Client: The target is a regulator of polyketide synthase expression from Actinomycetes, with this sequence: MLARELLPERALMGDASAIVALHTDVMRPLADAGPTLIETLDAYLDCGGAIEACARKLFVHPNTVRYRLKRITDFTGRDPTQPRDAYVLRVAATVGQLNYPTPH

The binder is a nanobody, and the starting design is: EVQLVESGGGLVQPGGSLTLSCAASGSISSMMTLAWYRQAPGKKRELVAGIVPGIGTIYADSVKGRFTISRDNAKNSVYLQMNSLRAEDTAVYYCAVMLGLRLGKLHWGQGTLVTVSS

How does it sit on the target?

Consultant: Its placement is uncertain, so none of its residues can be assigned a reliable contact. All structures and effects here are computed, and none is confirmed by experiment. Residues are numbered sequentially along each chain, without an antibody scheme.

Client: What does T33F do in the binder's CDR1?

Consultant: It is predicted to be damaging relative to the start. The placement stays uncertain with the bulky phenylalanine, so contacts offer no explanation.

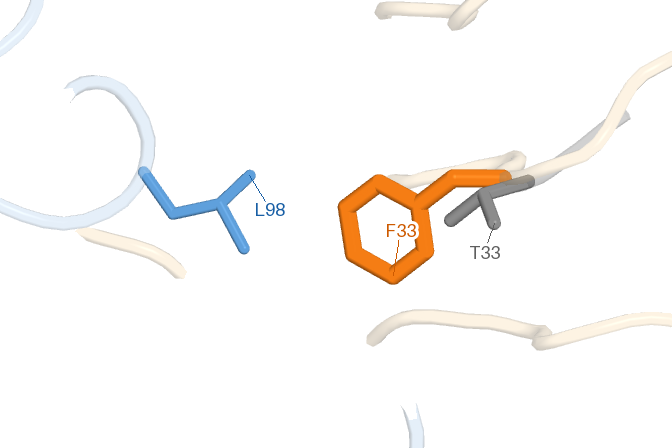
T33F near target L98, with the old binder laid onto the new pose, the old side chain gray, the new one orange and the target's residues blue. Dashes in these pictures mark polar contacts in a single prediction; some don't hold up in repeat predictions, and the text doesn't count them.

Client: And I58T, in CDR2?

Consultant: This smaller, more polar side chain is expected to reduce affinity. The mutant has no dependable pose to show why.

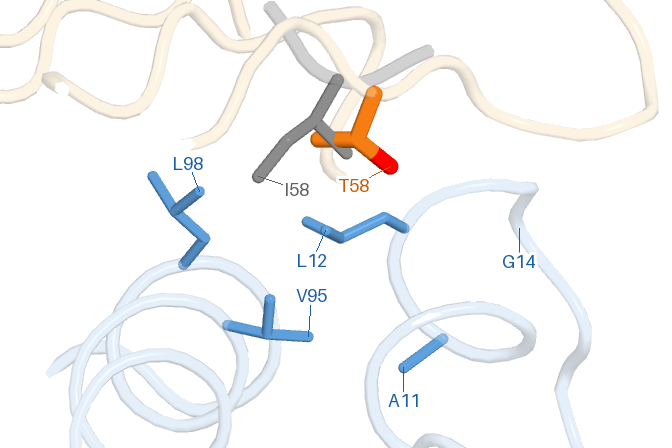
I58T beside target L12, V95 and L98.

Client: What about I58R at the same position?

Consultant: Arginine is predicted to be harmful too, with the pose still unresolved. Together, the two mutants suggest a preference for a hydrophobic residue here.

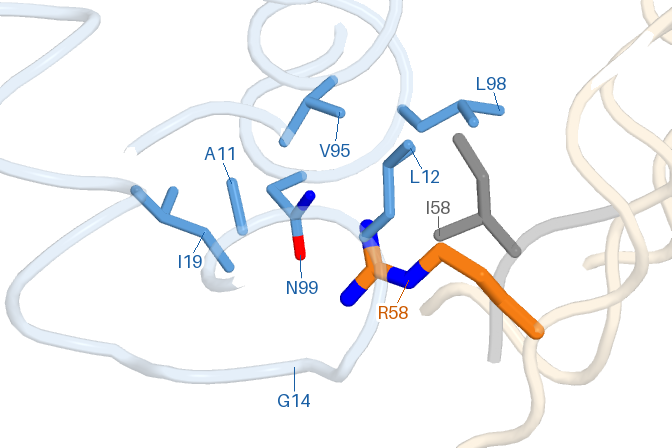
I58R with target L12, I19, V95 and N99.

Client: How does K105R, in CDR3, fare?

Consultant: It is predicted to be tolerated, with no real gain, so the start remains the current lead. The placement is still unclear, though keeping the positive charge may be why little changes.

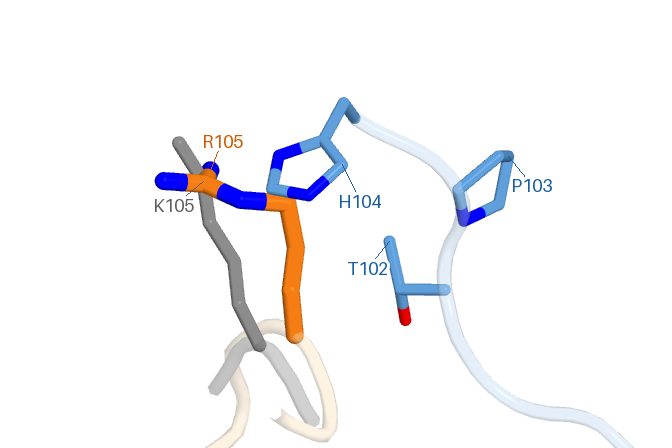
K105R near target T102, P103 and H104.

Client: What happens with I55G, in CDR2?

Consultant: That is predicted to diminish binding. Glycine removes a hydrophobic side chain and loosens the backbone, but without a reliable pose either cause is a guess.

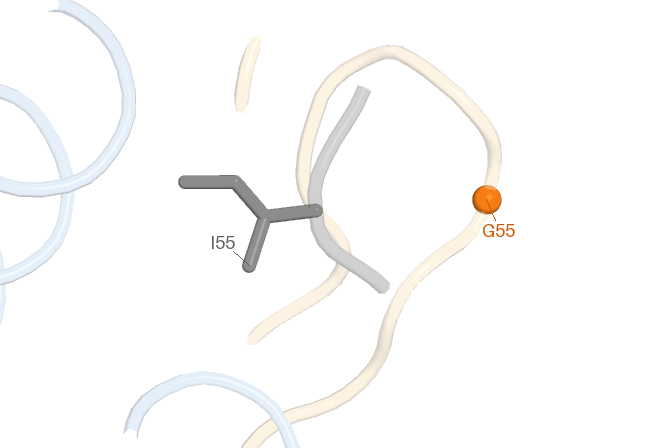
I55G, with the old binder laid onto the new pose and no target residue close enough to draw.

Client: And M32K, in CDR1?

Consultant: M32K is predicted to be advantageous, and this mutant becomes the current lead. The nanobody can now be placed on the target, yet the lysine makes no consistent contact, so its contacts do not explain the gain.

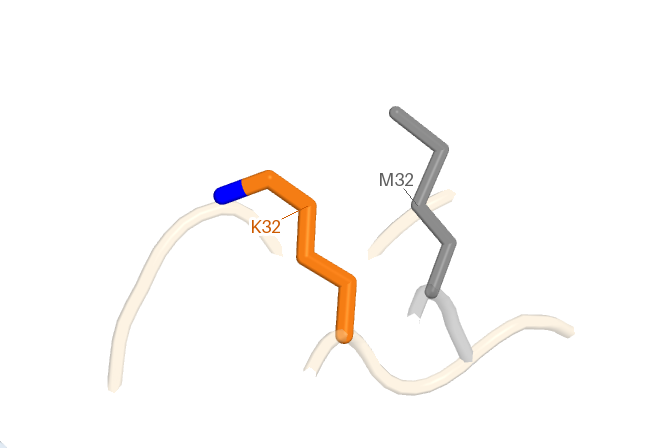
M32K, with no target residue close enough to draw.

Client: In this lead's CDR3, G100 grazes target D42, while L101 rests against target D42 and A93. What of G100V+L101V?

Consultant: The pair is expected to reduce affinity sharply, and the pose becomes uncertain. Two beta-branched residues may distort the loop, but their effects cannot be separated.

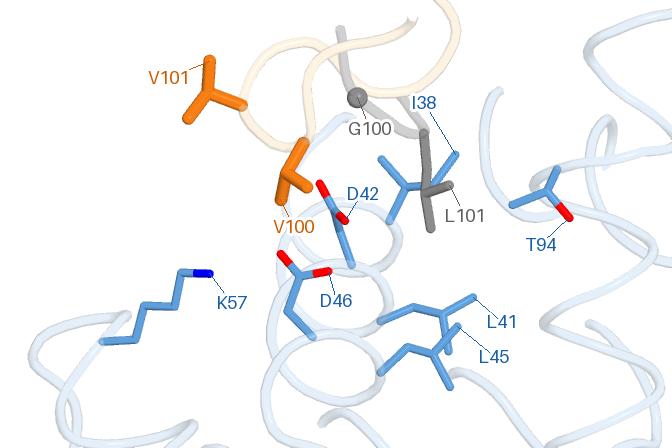
G100V+L101V laid onto the earlier design's pose, near target I38, D42, L45 and T94.

Client: Binder M98, also in CDR3, lies against target T94, Q97 and L98. How does M98Q do?

Consultant: It is predicted to be very damaging, leaving no reliable placement. This lead may depend on methionine's packing against that target helix to stay seated.

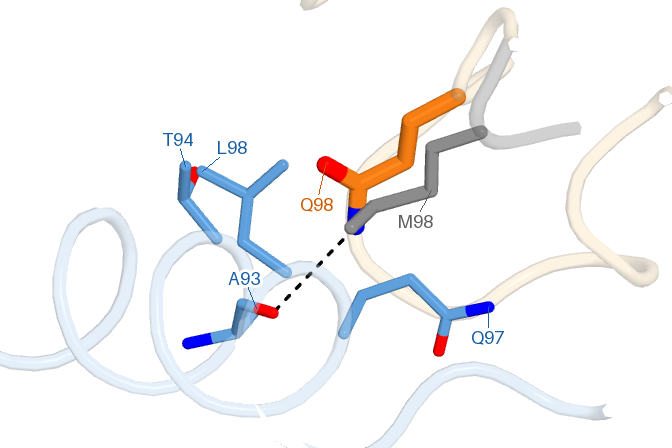
M98Q beside target A93, T94, Q97 and L98.

Client: CDR3's L103 has no lasting contact with the target. What does L103P do?

Consultant: It is predicted to boost binding and joins M32K in the current lead. The proline only brushes target Q97 and T102, but the backbones of binder G100 and R102 gain hydrogen bonds to target Q97, and binder T33 now meets target T94. Proline may restrain the loop in a shape that presents its backbone to the helix.

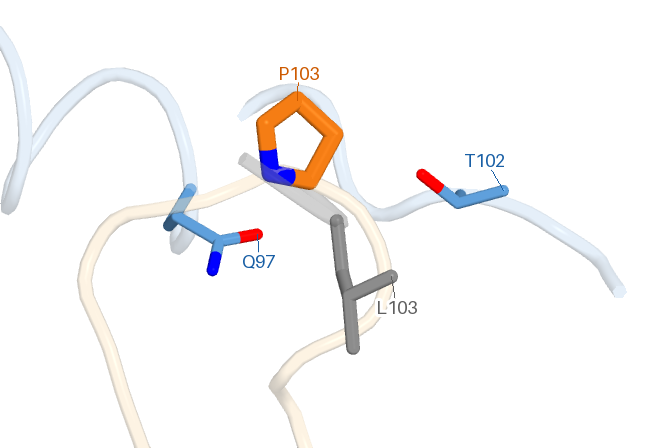
L103P near target Q97 and T102.

Client: Binder L101 now hydrogen-bonds through its backbone to target D42, and still leans on D42 and A93. What about L101K?

Consultant: A large reduction in affinity is expected, and the pose is no longer clear. Lysine's charged tip probably suits a close-packed spot poorly, even beside an acidic residue.

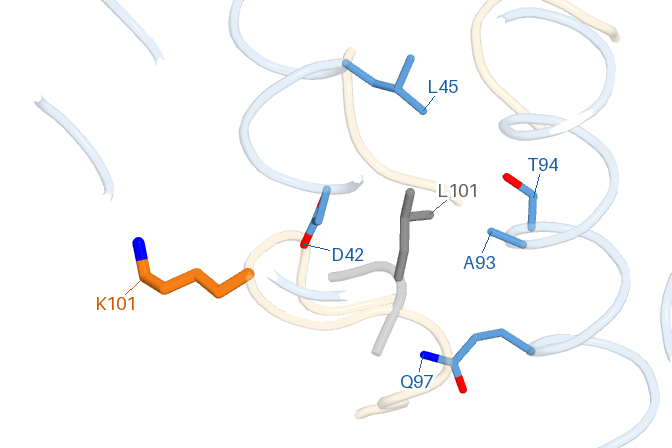
L101K laid onto the earlier design's pose, near target D42, L45, A93 and Q97.

Client: Binder T33 touches target T94 and L98, and binder M98 touches both plus Q97. How does T33N+M98N fare?

Consultant: It is predicted to be severely harmful. The mutant cannot be placed with confidence, perhaps because two polar amides cover this partly nonpolar patch badly. Neither change can be blamed alone.

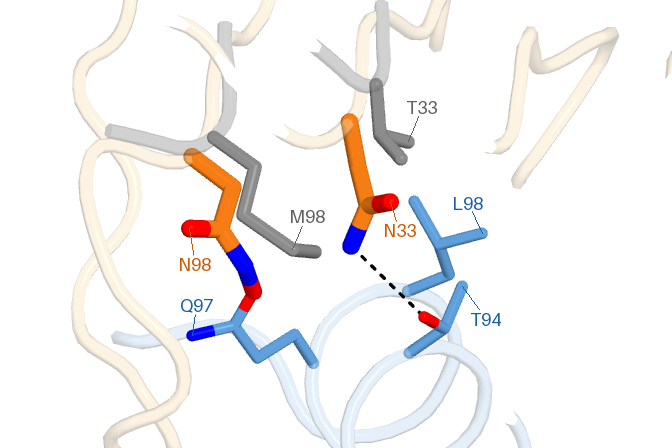
T33N+M98N beside target T94, Q97 and L98.

Client: And M98T alone, replacing the methionine against those same target residues?

Consultant: That is predicted to diminish binding. Threonine keeps only target Q97. Binder T33 loses target T94, binder I58 loses target L12, and binder K64 loses its hydrogen bond to the backbone of target M13. Binder K32 gains salt bridges with target D42 and D46, and binder L106 reaches target Q97, but these apparently do not make up for the losses.

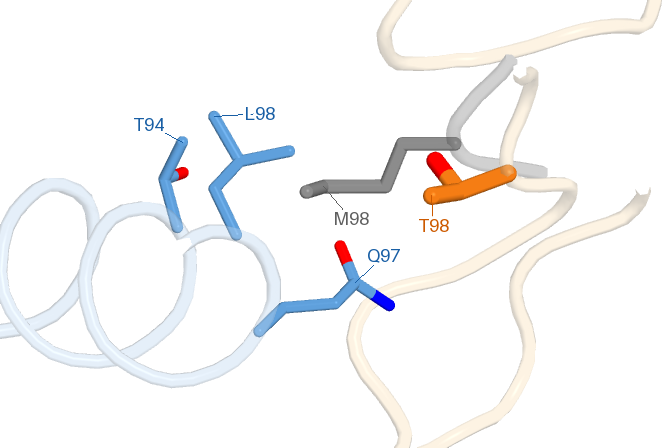
M98T with target T94, Q97 and L98.

Client: In CDR3, R102 lies along target P35, I38 and E39, with a salt bridge to E39 and a backbone hydrogen bond to target Q97. Binder T33 sits on target T94 and L98. What does T33A+R102S do?

Consultant: It is expected to enhance affinity greatly, and both changes enter the current lead. The alanine keeps target L98, while the serine only skims target I38, E39 and Q97. Binder G100 and G104 lose backbone hydrogen bonds to target Q97 and T102 respectively, but binder K32 gains salt bridges with target D42 and D46. The smaller side chains may let the nanobody settle toward that acidic pair, though neither change can take the credit alone.

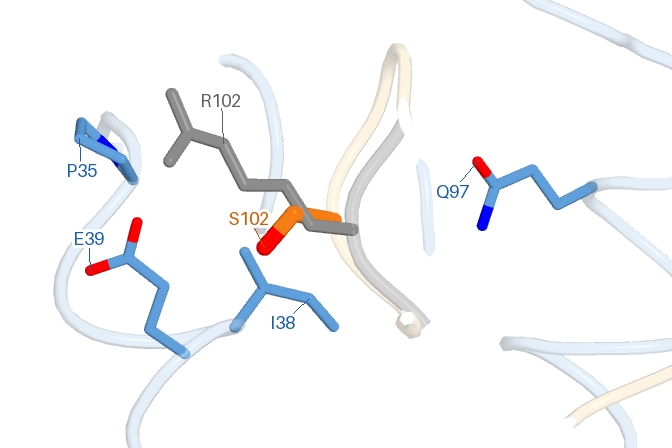
R102S near target P35, I38, E39 and Q97.

Client: With binder K32 paired to those aspartates and S102 making only light contact, what about K32Y+S102L?

Consultant: This mutant is predicted to be highly damaging. The tyrosine touches and hydrogen-bonds to target D42, and the leucine rests on target I38 and E39. Losing the salt bridges is a plausible cause, although the leucine may contribute.

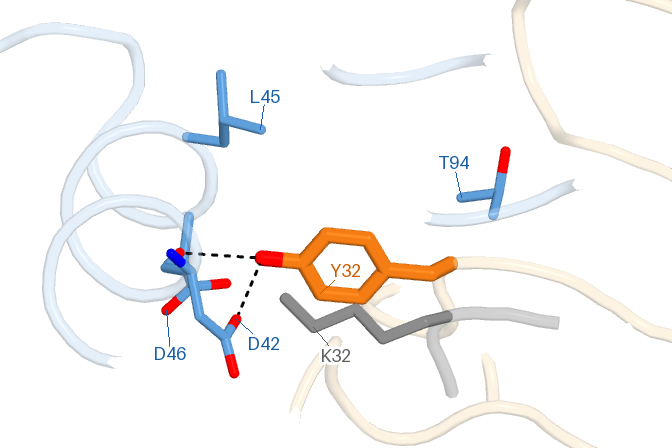
K32Y beside target D42, L45, D46 and T94.

Client: In the current lead, L101 nestles against target I38, D42 and A93, its backbone hydrogen-bonding to target D42 and Q97. How does L101R do?

Consultant: Binding is predicted to diminish steeply. The arginine finds no stable partner, and binder Y37 loses target L98. Binder P103 now meets target I38, and the backbone of binder G104 bonds to target Q97, suggesting that the loop rearranges when a charge replaces the leucine.

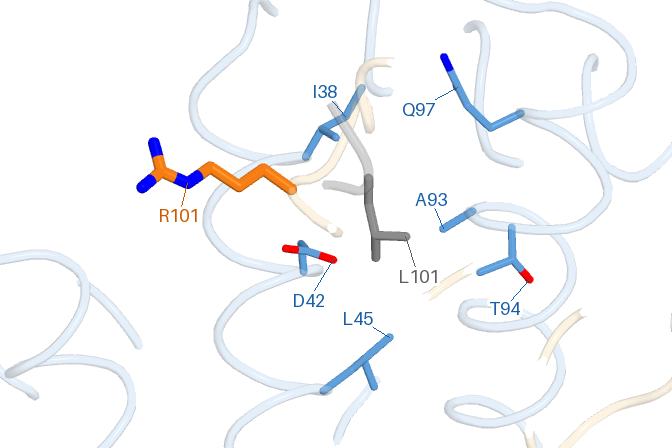
L101R with target I38, D42, A93 and Q97.

Client: What about K32N, at the binder lysine that bridges to target D42 and D46?

Consultant: It is predicted to be harmful. Asparagine makes only glancing contact with target D42 and T94. As a single change, it supports the idea that lysine's reach and charge matter here.

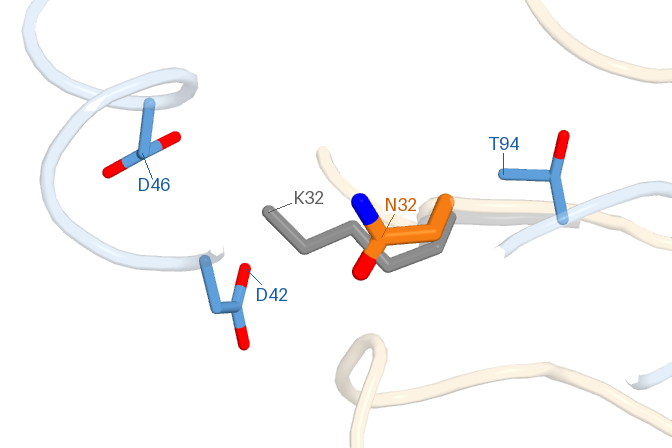
K32N near target D42, D46 and T94.

Client: And L101N, replacing the binder leucine against target I38, D42 and A93?

Consultant: It is expected to reduce affinity substantially. Asparagine holds no consistent contact. Binder P103 moves against target I38 and D42, and the backbone of binder G104 bonds to target Q97, while binder Y37 and I55 lose target L98 and Y87 respectively. Since a neutral polar residue also fares badly, the shared problem is probably the loss of leucine's hydrophobic fit.

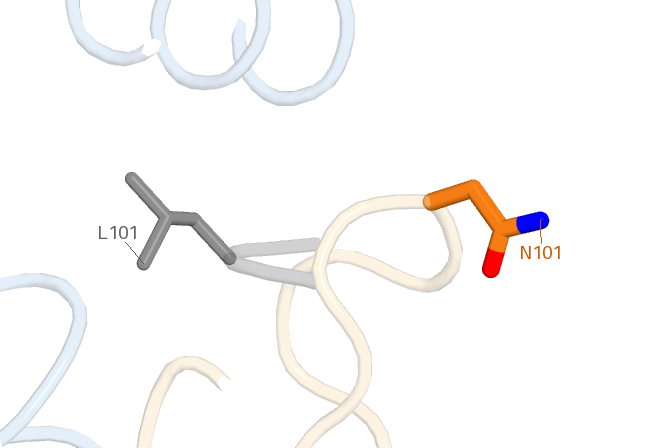
L101N, with the old binder laid onto the new pose and no target residue near enough to draw.

Client: Binder M98 still lies against target T94, Q97 and L98. What does M98Q do in the current lead?

Consultant: Here it is predicted to be harmless but no improvement, so methionine stays. Glutamine sits against target T94 and Q97 and hydrogen-bonds to the backbone of target A93. The contrast with the earlier M98Q mutant suggests that an interface better supported elsewhere can accommodate it.

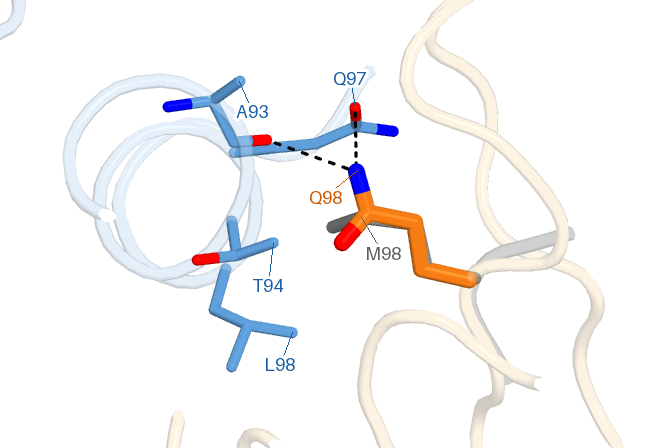
M98Q among target A93, T94, Q97 and L98.

Client: Which design comes out best overall?

Consultant: M32K+T33A+R102S+L103P, which has a confidently modelled interface and is predicted to bind far better than the start. Its sequence is: EVQLVESGGGLVQPGGSLTLSCAASGSISSMKALAWYRQAPGKKRELVAGIVPGIGTIYADSVKGRFTISRDNAKNSVYLQMNSLRAEDTAVYYCAVMLGLSPGKLHWGQGTLVTVSS

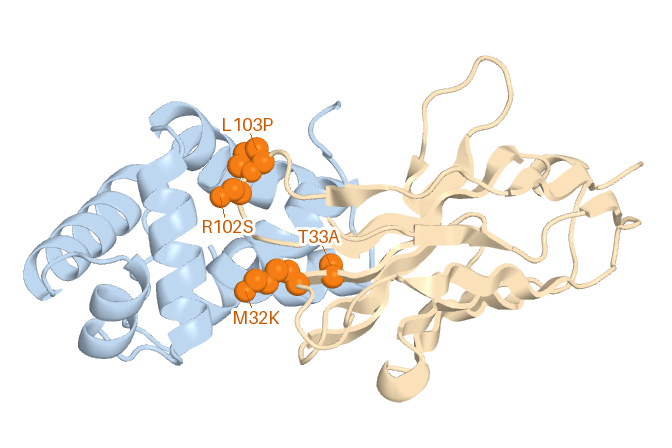
The whole final complex, with the target pale blue, the binder pale orange and the side chains that differ from the start as orange spheres.

Client: So what does this target want from a binder?

Consultant: The predictions favor hydrophobic cover across its helices, with a positive charge alongside. That means leucine at binder position 101, against target I38, D42 and A93, and lysine at 32, reaching target D42 and D46. In CDR2 they favor the isoleucines, with I55 on target L12, Y87, R90 and V91, and I58 on target L12 and V95.

Target L98 is surrounded by binder A33, M98 and the framework's Y37 and L47. Binder V52, K64 and W108 add contacts with target T94, M13 and P101 respectively, though, like Y37 and L47, they are never varied. Proline is favored at binder 103, probably for loop shape, and small residues at 33 and 102 are favored as a pair.

In the binder, the predictions argue against charged or polar residues at 58 and 101, glycine at 55, phenylalanine at 33 and losing the charge at 32. Methionine is the safest choice at 98, where tolerance of glutamine depends on the rest of the interface.